# Shaping a nanobody against a Cro/C1-type helix-turn-helix domain

The target is a Cro/C1-type HTH DNA-binding domain-containing protein, possibly just one domain of it, with this sequence: MGDLNRKICDYVATEWIGETQAKTEFALNHNIDEKTARRIYNDKNYTITLYTLNKICEARNIKLSEFFKLLDL

The starting binder is a nanobody (VHH) of 121 residues: QVQLVESGGGLVQAGGSLRLSCAASGFSITNAGLYWYRQAPGKEREWVAAINPIGDTTRYADSVKGRFTISRDNAKNTVYLQMNSLKPEDTAVYYCNVQKLPIRGPAINYWGQGTQVTVSA

Backbone model:
């Protein structure tokens, strides 16, 4: 549960936001608010909702099942 | 091949209006974030406006709020910047930026060549 949530948030923070994308741009590009993008990146206690994860995945044009394959799950 | 081509720039007197267009070819702007930036001589490029992929959320730099409007027309594969109440301080080269989201890796940025906007006093 916490391990799965960290794997999800760490993947998004490392692979999709990275060091170079401003959190404001990530949020806009994925149809989420900036506070959520900042928490994914900076807040190790943040628990992502399925609603939020689905919005991010839709913006990336993948299904949740495909996203979990990216995590080797 | 991917291209972004800006148009609509020119010389205008203060208080006037211009509408910039940026047409994409070689890819669809659907599901991309769309941005306008500008760069004045001797200054760093600065963000001006953005619109999200759905089109229901826009953001503006404080210096242009209330005067500039970003919009998208996915059917024409084009992003626009309506610029009203122009000031000499708005003089710059304006660039459109499309941020496409691959399945793997960070967003991919495409840039246009820029269009000159000059606002005379």

The site spans two main stretches of the target. One includes the helical residues Glu25, Leu28, Asn29 and His30, with Gln21 and Asn31 in loops. The other includes the helical Glu58, Ala59 and Arg60, followed by Asn61 and Ile62 in a loop. Tyr11, Glu15, Trp16, Ile17 and Leu70, all in helices, complete the site.

Residues are numbered sequentially along each chain, not by an antibody scheme. Every structure and every effect on binding here comes from a computer model's assessment of the interface, not from measurement. Each variant is built on the current lead, the best design so far, and compared with it.

## Leu101Ile

What happens when Leu101, in the binder's CDR3, becomes its isomer isoleucine?

The variant is predicted to bind worse, so leucine stays. Leu101 rests against the target's Asn29, His30, Ala59 and Arg60, bridging the two stretches. Isoleucine loses Ala59, and the backbone hydrogen bond from the binder's Ile103 to the target's Trp16 also disappears. Branching closer to the backbone probably fills this space less well and shifts the loop.

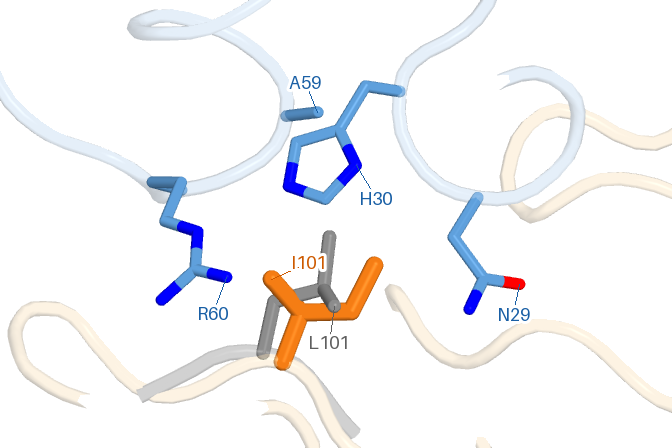
Leu101Ile beside the target's Asn29, His30, Ala59 and Arg60, with the old side chain in gray, the new one in orange and target residues in blue. Only one of the repeated predictions is pictured each time, with dashes for its possible hydrogen bonds; only those that persist from model to model count as bonds in the text.

## Ile54Val

Does shortening the binder's Ile54, in CDR2, to valine matter?

Computed binding is about the same, and the current lead keeps isoleucine. Both side chains lie against the target's Asn31, so the extra carbon of isoleucine seems to add little.

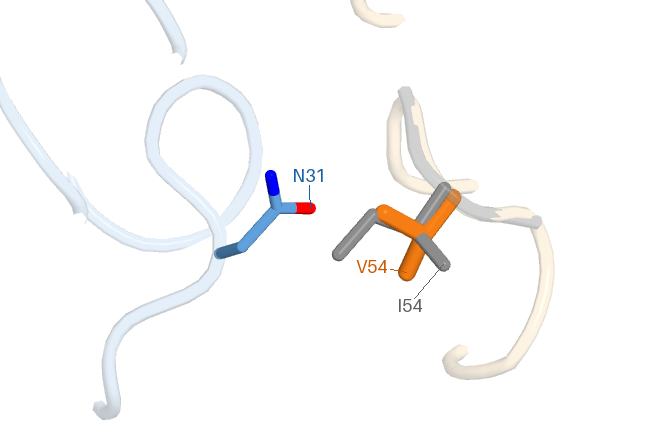
Ile54Val next to the target's Asn31.

## Gly33Val

How does the complex respond to valine in place of the binder's Gly33, in CDR1?

The replacement is predicted to destabilize the complex severely and is dropped. Gly33 only grazes the target's Asn29, yet with valine the binder cannot be placed on the target with confidence. There may be no room for a branched side chain, or the loop may need a backbone shape that favors glycine.

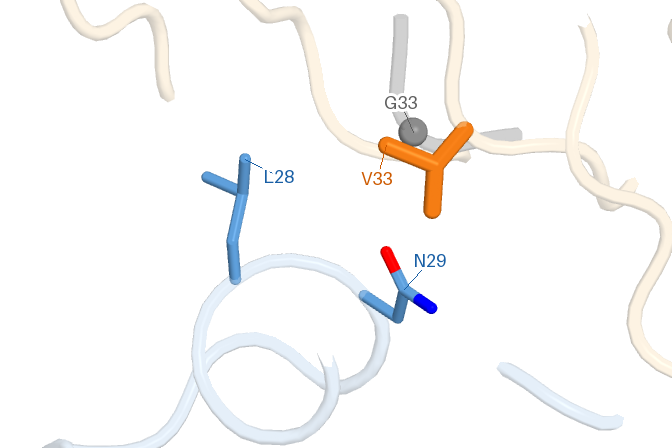
Gly33Val near the target's Leu28 and Asn29.

## Ala32Ser and Gln99Asn

What follows from changing the binder's Ala32 in CDR1 to serine and its Gln99 in CDR3 to asparagine?

This variant is a far poorer predicted binder, and neither replacement is kept. Position 32 has no consistent contact with the target in either form. Gln99 hydrogen-bonds to the target's Gln21, Glu25 and Asn29, whereas the shorter asparagine misses Glu25.

The binder's Asn52 also loses its hydrogen bond to the target's Asn31, and its Ile54 loses contact with that residue, while its Ala50 and Arg59 settle against the target's Leu28. Position 99 is the likelier cause, but this pairing cannot separate the two replacements.

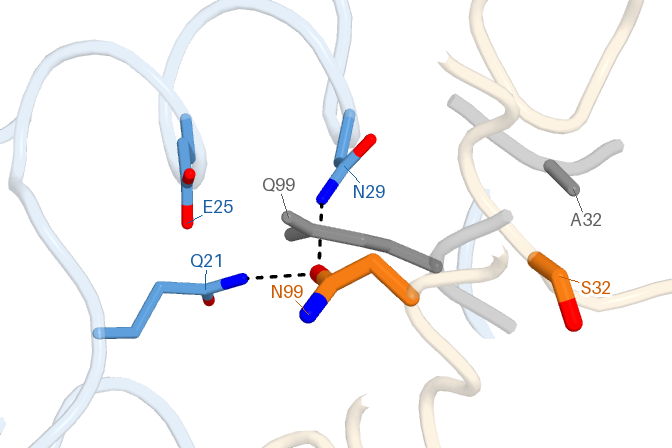
Gln99Asn and Ala32Ser, with the target's Gln21, Glu25 and Asn29.

## Ile51Val

What is the effect of valine at the binder's Ile51, in CDR2?

The variant is predicted to bind about as well as the current lead, which stays unchanged. Either residue merely brushes the target's Leu28. Valine keeps the branching next to the backbone, which may be all this position needs.

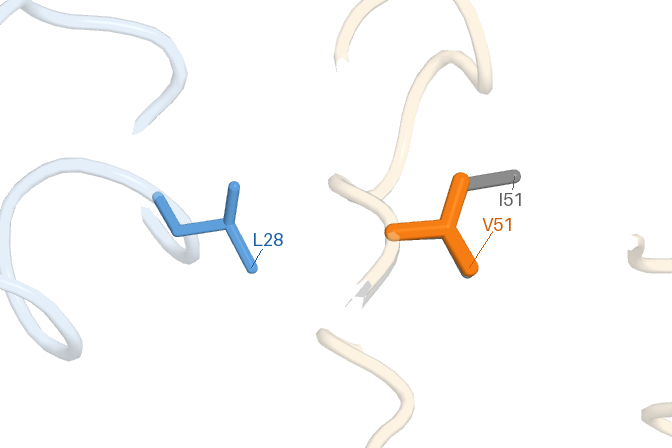
Ile51Val near the target's Leu28.

## Tyr35Val

How does the design fare with valine for the binder's Tyr35, in CDR1?

Computed binding goes down sharply, so tyrosine remains. Tyr35 lies across the target's Glu25, Leu28 and Asn29 and hydrogen-bonds to Asn29 and the Glu25 backbone. Valine has neither the broad ring nor the hydroxyl, and hardly reaches Asn29.

The binder appears to resettle. Its Trp47 and Ala50 meet the target's Leu28 and its Thr57 meets the target's Asn31, while its Asn52 and Ile54 lose their contacts. The new contacts evidently do not make up for the losses.

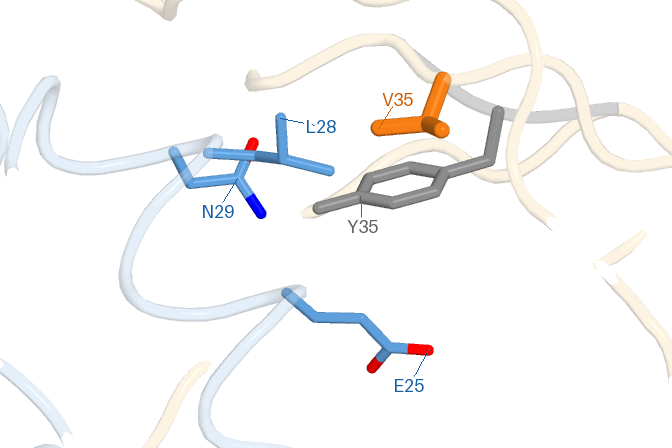
Tyr35Val beside the target's Glu25, Leu28 and Asn29.

## Pro102Tyr

What does tyrosine do in place of the binder's Pro102, in CDR3?

It is predicted to stabilize the complex, and the variant becomes the current lead. Position 102 hydrogen-bonds through its backbone to the target's Arg60 both before and after. The gain appears elsewhere, as the binder's Asn31 in CDR1 forms a hydrogen bond to the backbone of the target's Ala59. Removing proline's constraint may let the loops seat better, since no new contact of the tyrosine ring explains the result.

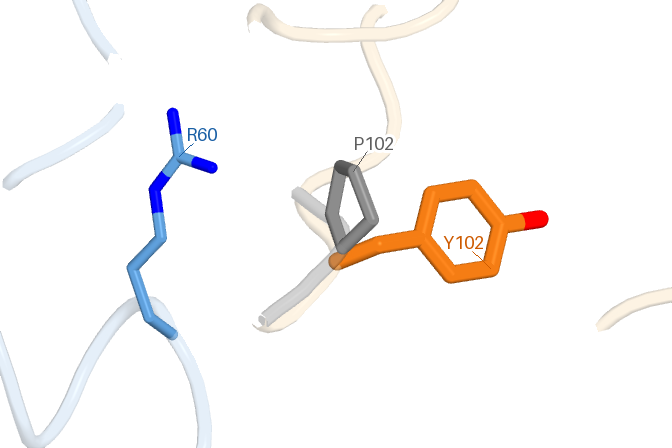
Pro102Tyr next to the target's Arg60.

## Gly105Glu

What comes of placing glutamate at the binder's Gly105, in CDR3?

The result is a poorer predicted binder, and glycine is retained. The backbone hydrogen bond to the target's Arg60 survives, and the binder's Arg104 gains contact with the target's Leu70, so the contacts do not explain the decline. A side chain may restrict the loop, and a negative charge could also sit uneasily near the target's Glu15.

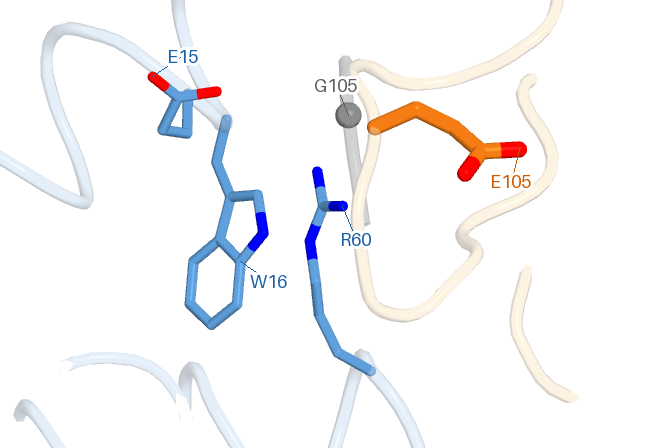
Gly105Glu with the target's Glu15, Trp16 and Arg60.

## Leu101Phe

What if the binder's Leu101 in CDR3 becomes phenylalanine?

The variant is predicted to bind far worse and is set aside. Where leucine nestles among the target's Asn29, His30, Ala59 and Arg60, phenylalanine yields no reliable binding arrangement. The rigid ring is probably too bulky. Taken with the isoleucine variant, this suggests that shape matters here as well as hydrophobicity.

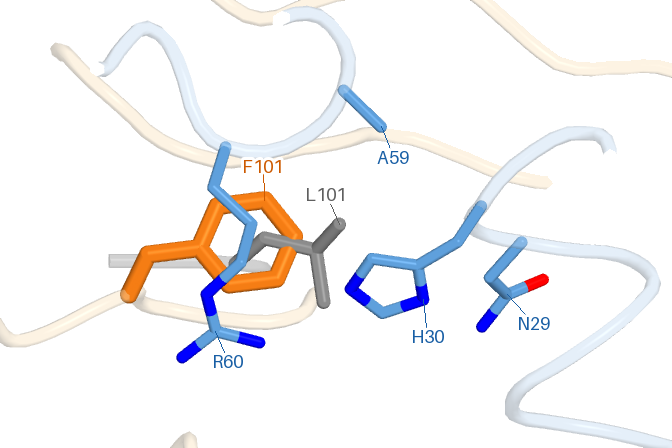
Leu101Phe among the target's Asn29, His30, Ala59 and Arg60.

## Gln99Asn

How does asparagine at the binder's Gln99, in CDR3, behave on its own?

Computed binding goes down steeply, and glutamine stays. Asparagine still hydrogen-bonds to the target's Gln21 and Asn29 and now presses against Asn29, but the bond to Glu25 is again missing. The amide is the same, so the likely problem is its reach, which is shorter by one methylene group. This replacement could account for the earlier paired result without any help from Ala32Ser.

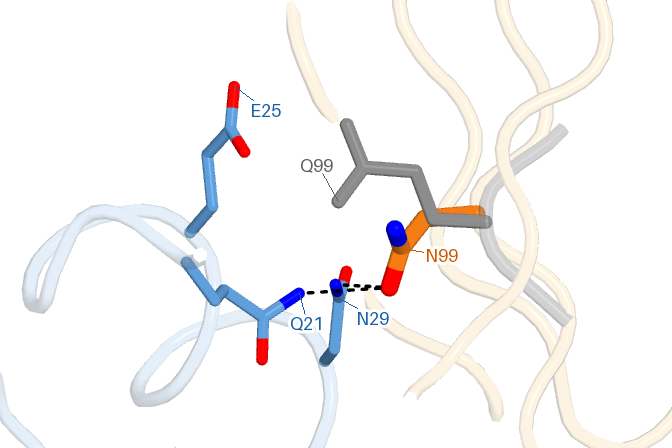
Gln99Asn facing the target's Gln21, Glu25 and Asn29.

## Tyr102Pro and Ile103Pro

What happens when the binder's Tyr102 returns to proline and its CDR3 neighbor Ile103 becomes proline too?

Together they are predicted to destabilize the complex greatly, so both are discarded. Position 102 keeps its backbone bond to the target's Arg60. Position 103 still touches the target's Ile62 but loses its backbone bond to Trp16, consistent with proline having no amide hydrogen to donate.

The binder's Asn31 also loses its bond to the target's Ala59, and its Tyr35 no longer lies snugly on the target's Asn29, although its Arg104 gains contact with the target's Leu70. Consecutive prolines probably stiffen the loop unfavorably. Because the variant also undoes an earlier gain, Ile103Pro's share of the loss is uncertain.

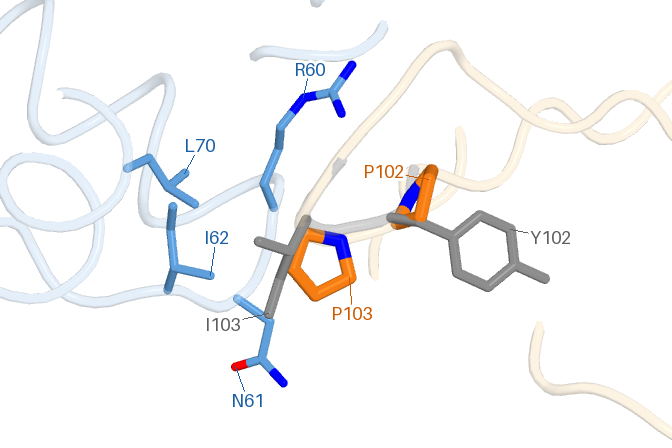
Ile103Pro and Tyr102Pro near the target's Arg60, Asn61, Ile62 and Leu70.

## Pro53Trp

How does tryptophan perform at the binder's Pro53, in CDR2?

The variant is predicted to bind better and takes over as the current lead. Proline rests on the target's Asn29, while tryptophan lies against Glu58 and Ala59 instead. Its large, flat ring plausibly covers more surface and gives CDR2 a hold on the second stretch of the site.

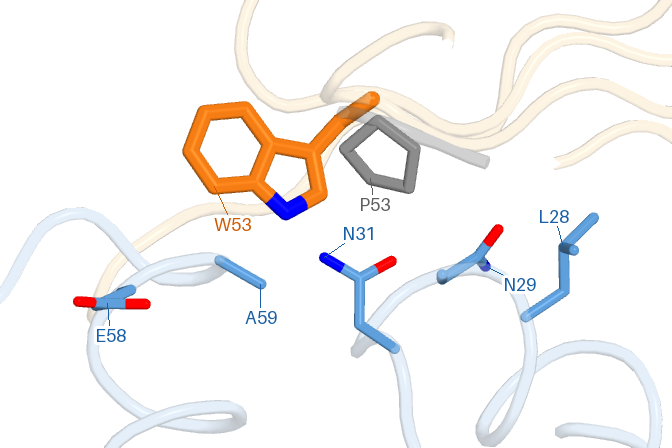
Pro53Trp with the target's Leu28, Asn29, Asn31, Glu58 and Ala59.

## Ile51Leu

Does it make a difference if the binder's Ile51 in CDR2 becomes leucine?

Computed binding goes down, and isoleucine is kept. Both residues only skim the target's Leu28, so direct contacts offer no explanation. Since valine was tolerated, the position may prefer branching next to the backbone, perhaps to support CDR2 from within the nanobody.

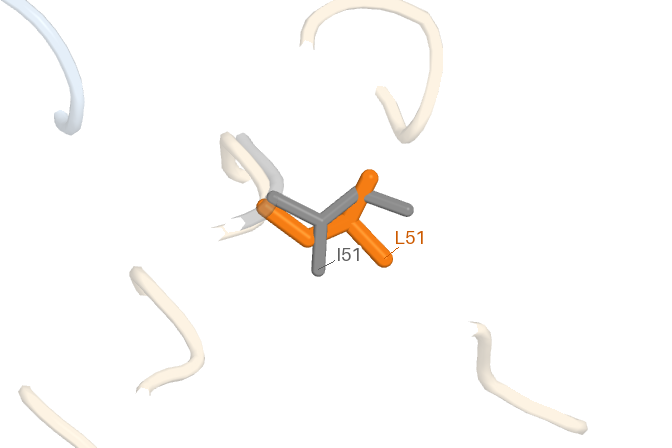
Ile51Leu, with no target residue close enough to be drawn.

## Leu101Lys and Arg104Lys

What results from lysine at both Leu101 and Arg104 in the binder's CDR3?

The variant is a much poorer predicted binder and is not carried forward. No dependable placement on the target emerges. In the current lead, Arg104 only lightly touches the target's Tyr11, Trp16, Arg60 and Leu70, whereas Leu101 is well seated against Asn29, His30, Ala59 and Arg60.

Lysine at 101 puts a positive charge beside the target's Arg60, at a position already sensitive to shape. That makes it the likelier cause, though neither replacement is tested alone.

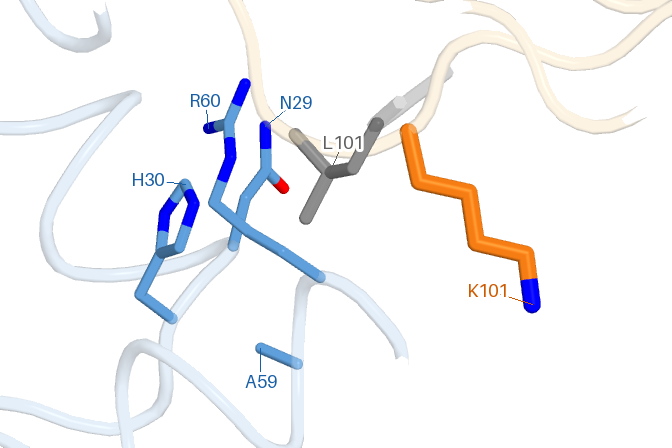
Leu101Lys among the target's Asn29, His30, Ala59 and Arg60.

## Asn31His and Ile54Thr

How does the binder fare with histidine for its Asn31 in CDR1 and threonine for its Ile54 in CDR2?

Computed binding goes up, making this variant the current lead. The binder's Asn31 by now hydrogen-bonds to the backbone of the target's Glu58 and Ala59. Histidine preserves those bonds and adds contact with the target's Asn61.

Threonine, close in shape to the tolerated valine, carries a hydroxyl that turns simple contact with the target's Asn31 into a hydrogen bond. Both changes suit their polar surroundings, but neither can be credited separately.

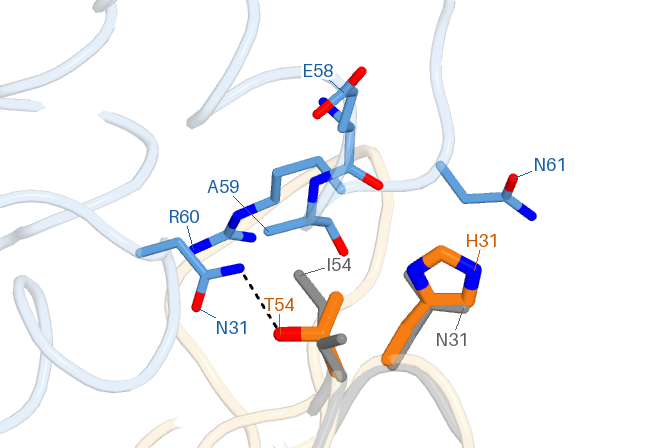
Asn31His and Ile54Thr with the target's Asn31, Glu58, Ala59, Arg60 and Asn61.

## Gly105Ala

What does alanine do at the binder's Gly105, in CDR3?

This replacement is predicted to destabilize the complex, so glycine stays. The backbone bond to the target's Arg60 persists, leaving no lost contact to blame. Small, neutral alanine and charged glutamate both do worse, so charge cannot be the whole explanation. The loop more likely needs glycine's conformational freedom or its lack of bulk.

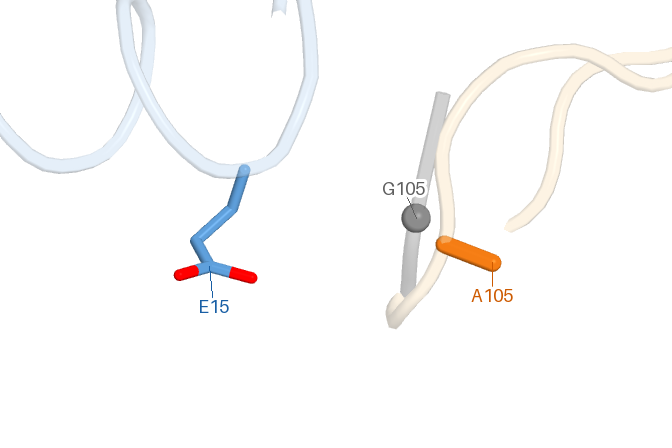
Gly105Ala near the target's Glu15.

## The resulting design

The best design overall carries Asn31His, Pro53Trp, Ile54Thr and Pro102Tyr. It is predicted to bind far better than the starting nanobody, and its interface is modelled with confidence.

Its sequence is: QVQLVESGGGLVQAGGSLRLSCAASGFSITHAGLYWYRQAPGKEREWVAAINWTGDTTRYADSVKGRFTISRDNAKNTVYLQMNSLKPEDTAVYYCNVQKLYIRGPAINYWGQGTQVTVSA

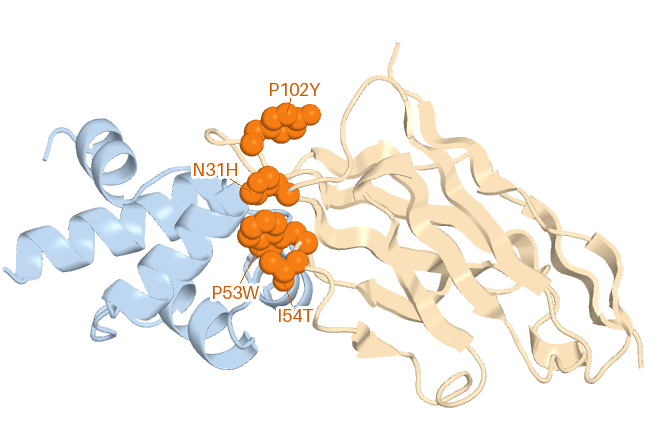
The whole final complex, with the target in pale blue, the binder in pale orange and the side chains that differ from the start as orange spheres.

## What this target wants from a binder

Against the target's first stretch, the predictions favor a broad ring with a hydroxyl, as in the binder's Tyr35, and an amide long enough to reach Glu25, as in its Gln99. The binder's framework Tyr37 also hydrogen-bonds to Glu25, and its Asn52 to the target's Asn31, though neither position is varied. Between the stretches, leucine is the preferred fit at binder position 101.

Along the target's Glu58 to Asn61, the predictions favor a large aromatic side chain at binder position 53. They also favor histidine at 31 together with threonine at 54, the latter bonding to the target's Asn31. CDR3 holds the target's Arg60 and Trp16 through backbone hydrogen bonds, and does best with tyrosine at 102, isoleucine at 103 and glycine at 105.

The predictions argue against shortening the binder's Tyr35 or Gln99, reshaping or charging Leu101, pairing prolines at 102 and 103, and putting leucine at 51. They also favor leaving Gly33 and Gly105 alone, since a residue with little or no side-chain contact may still set the shape that lets its neighbors meet the target.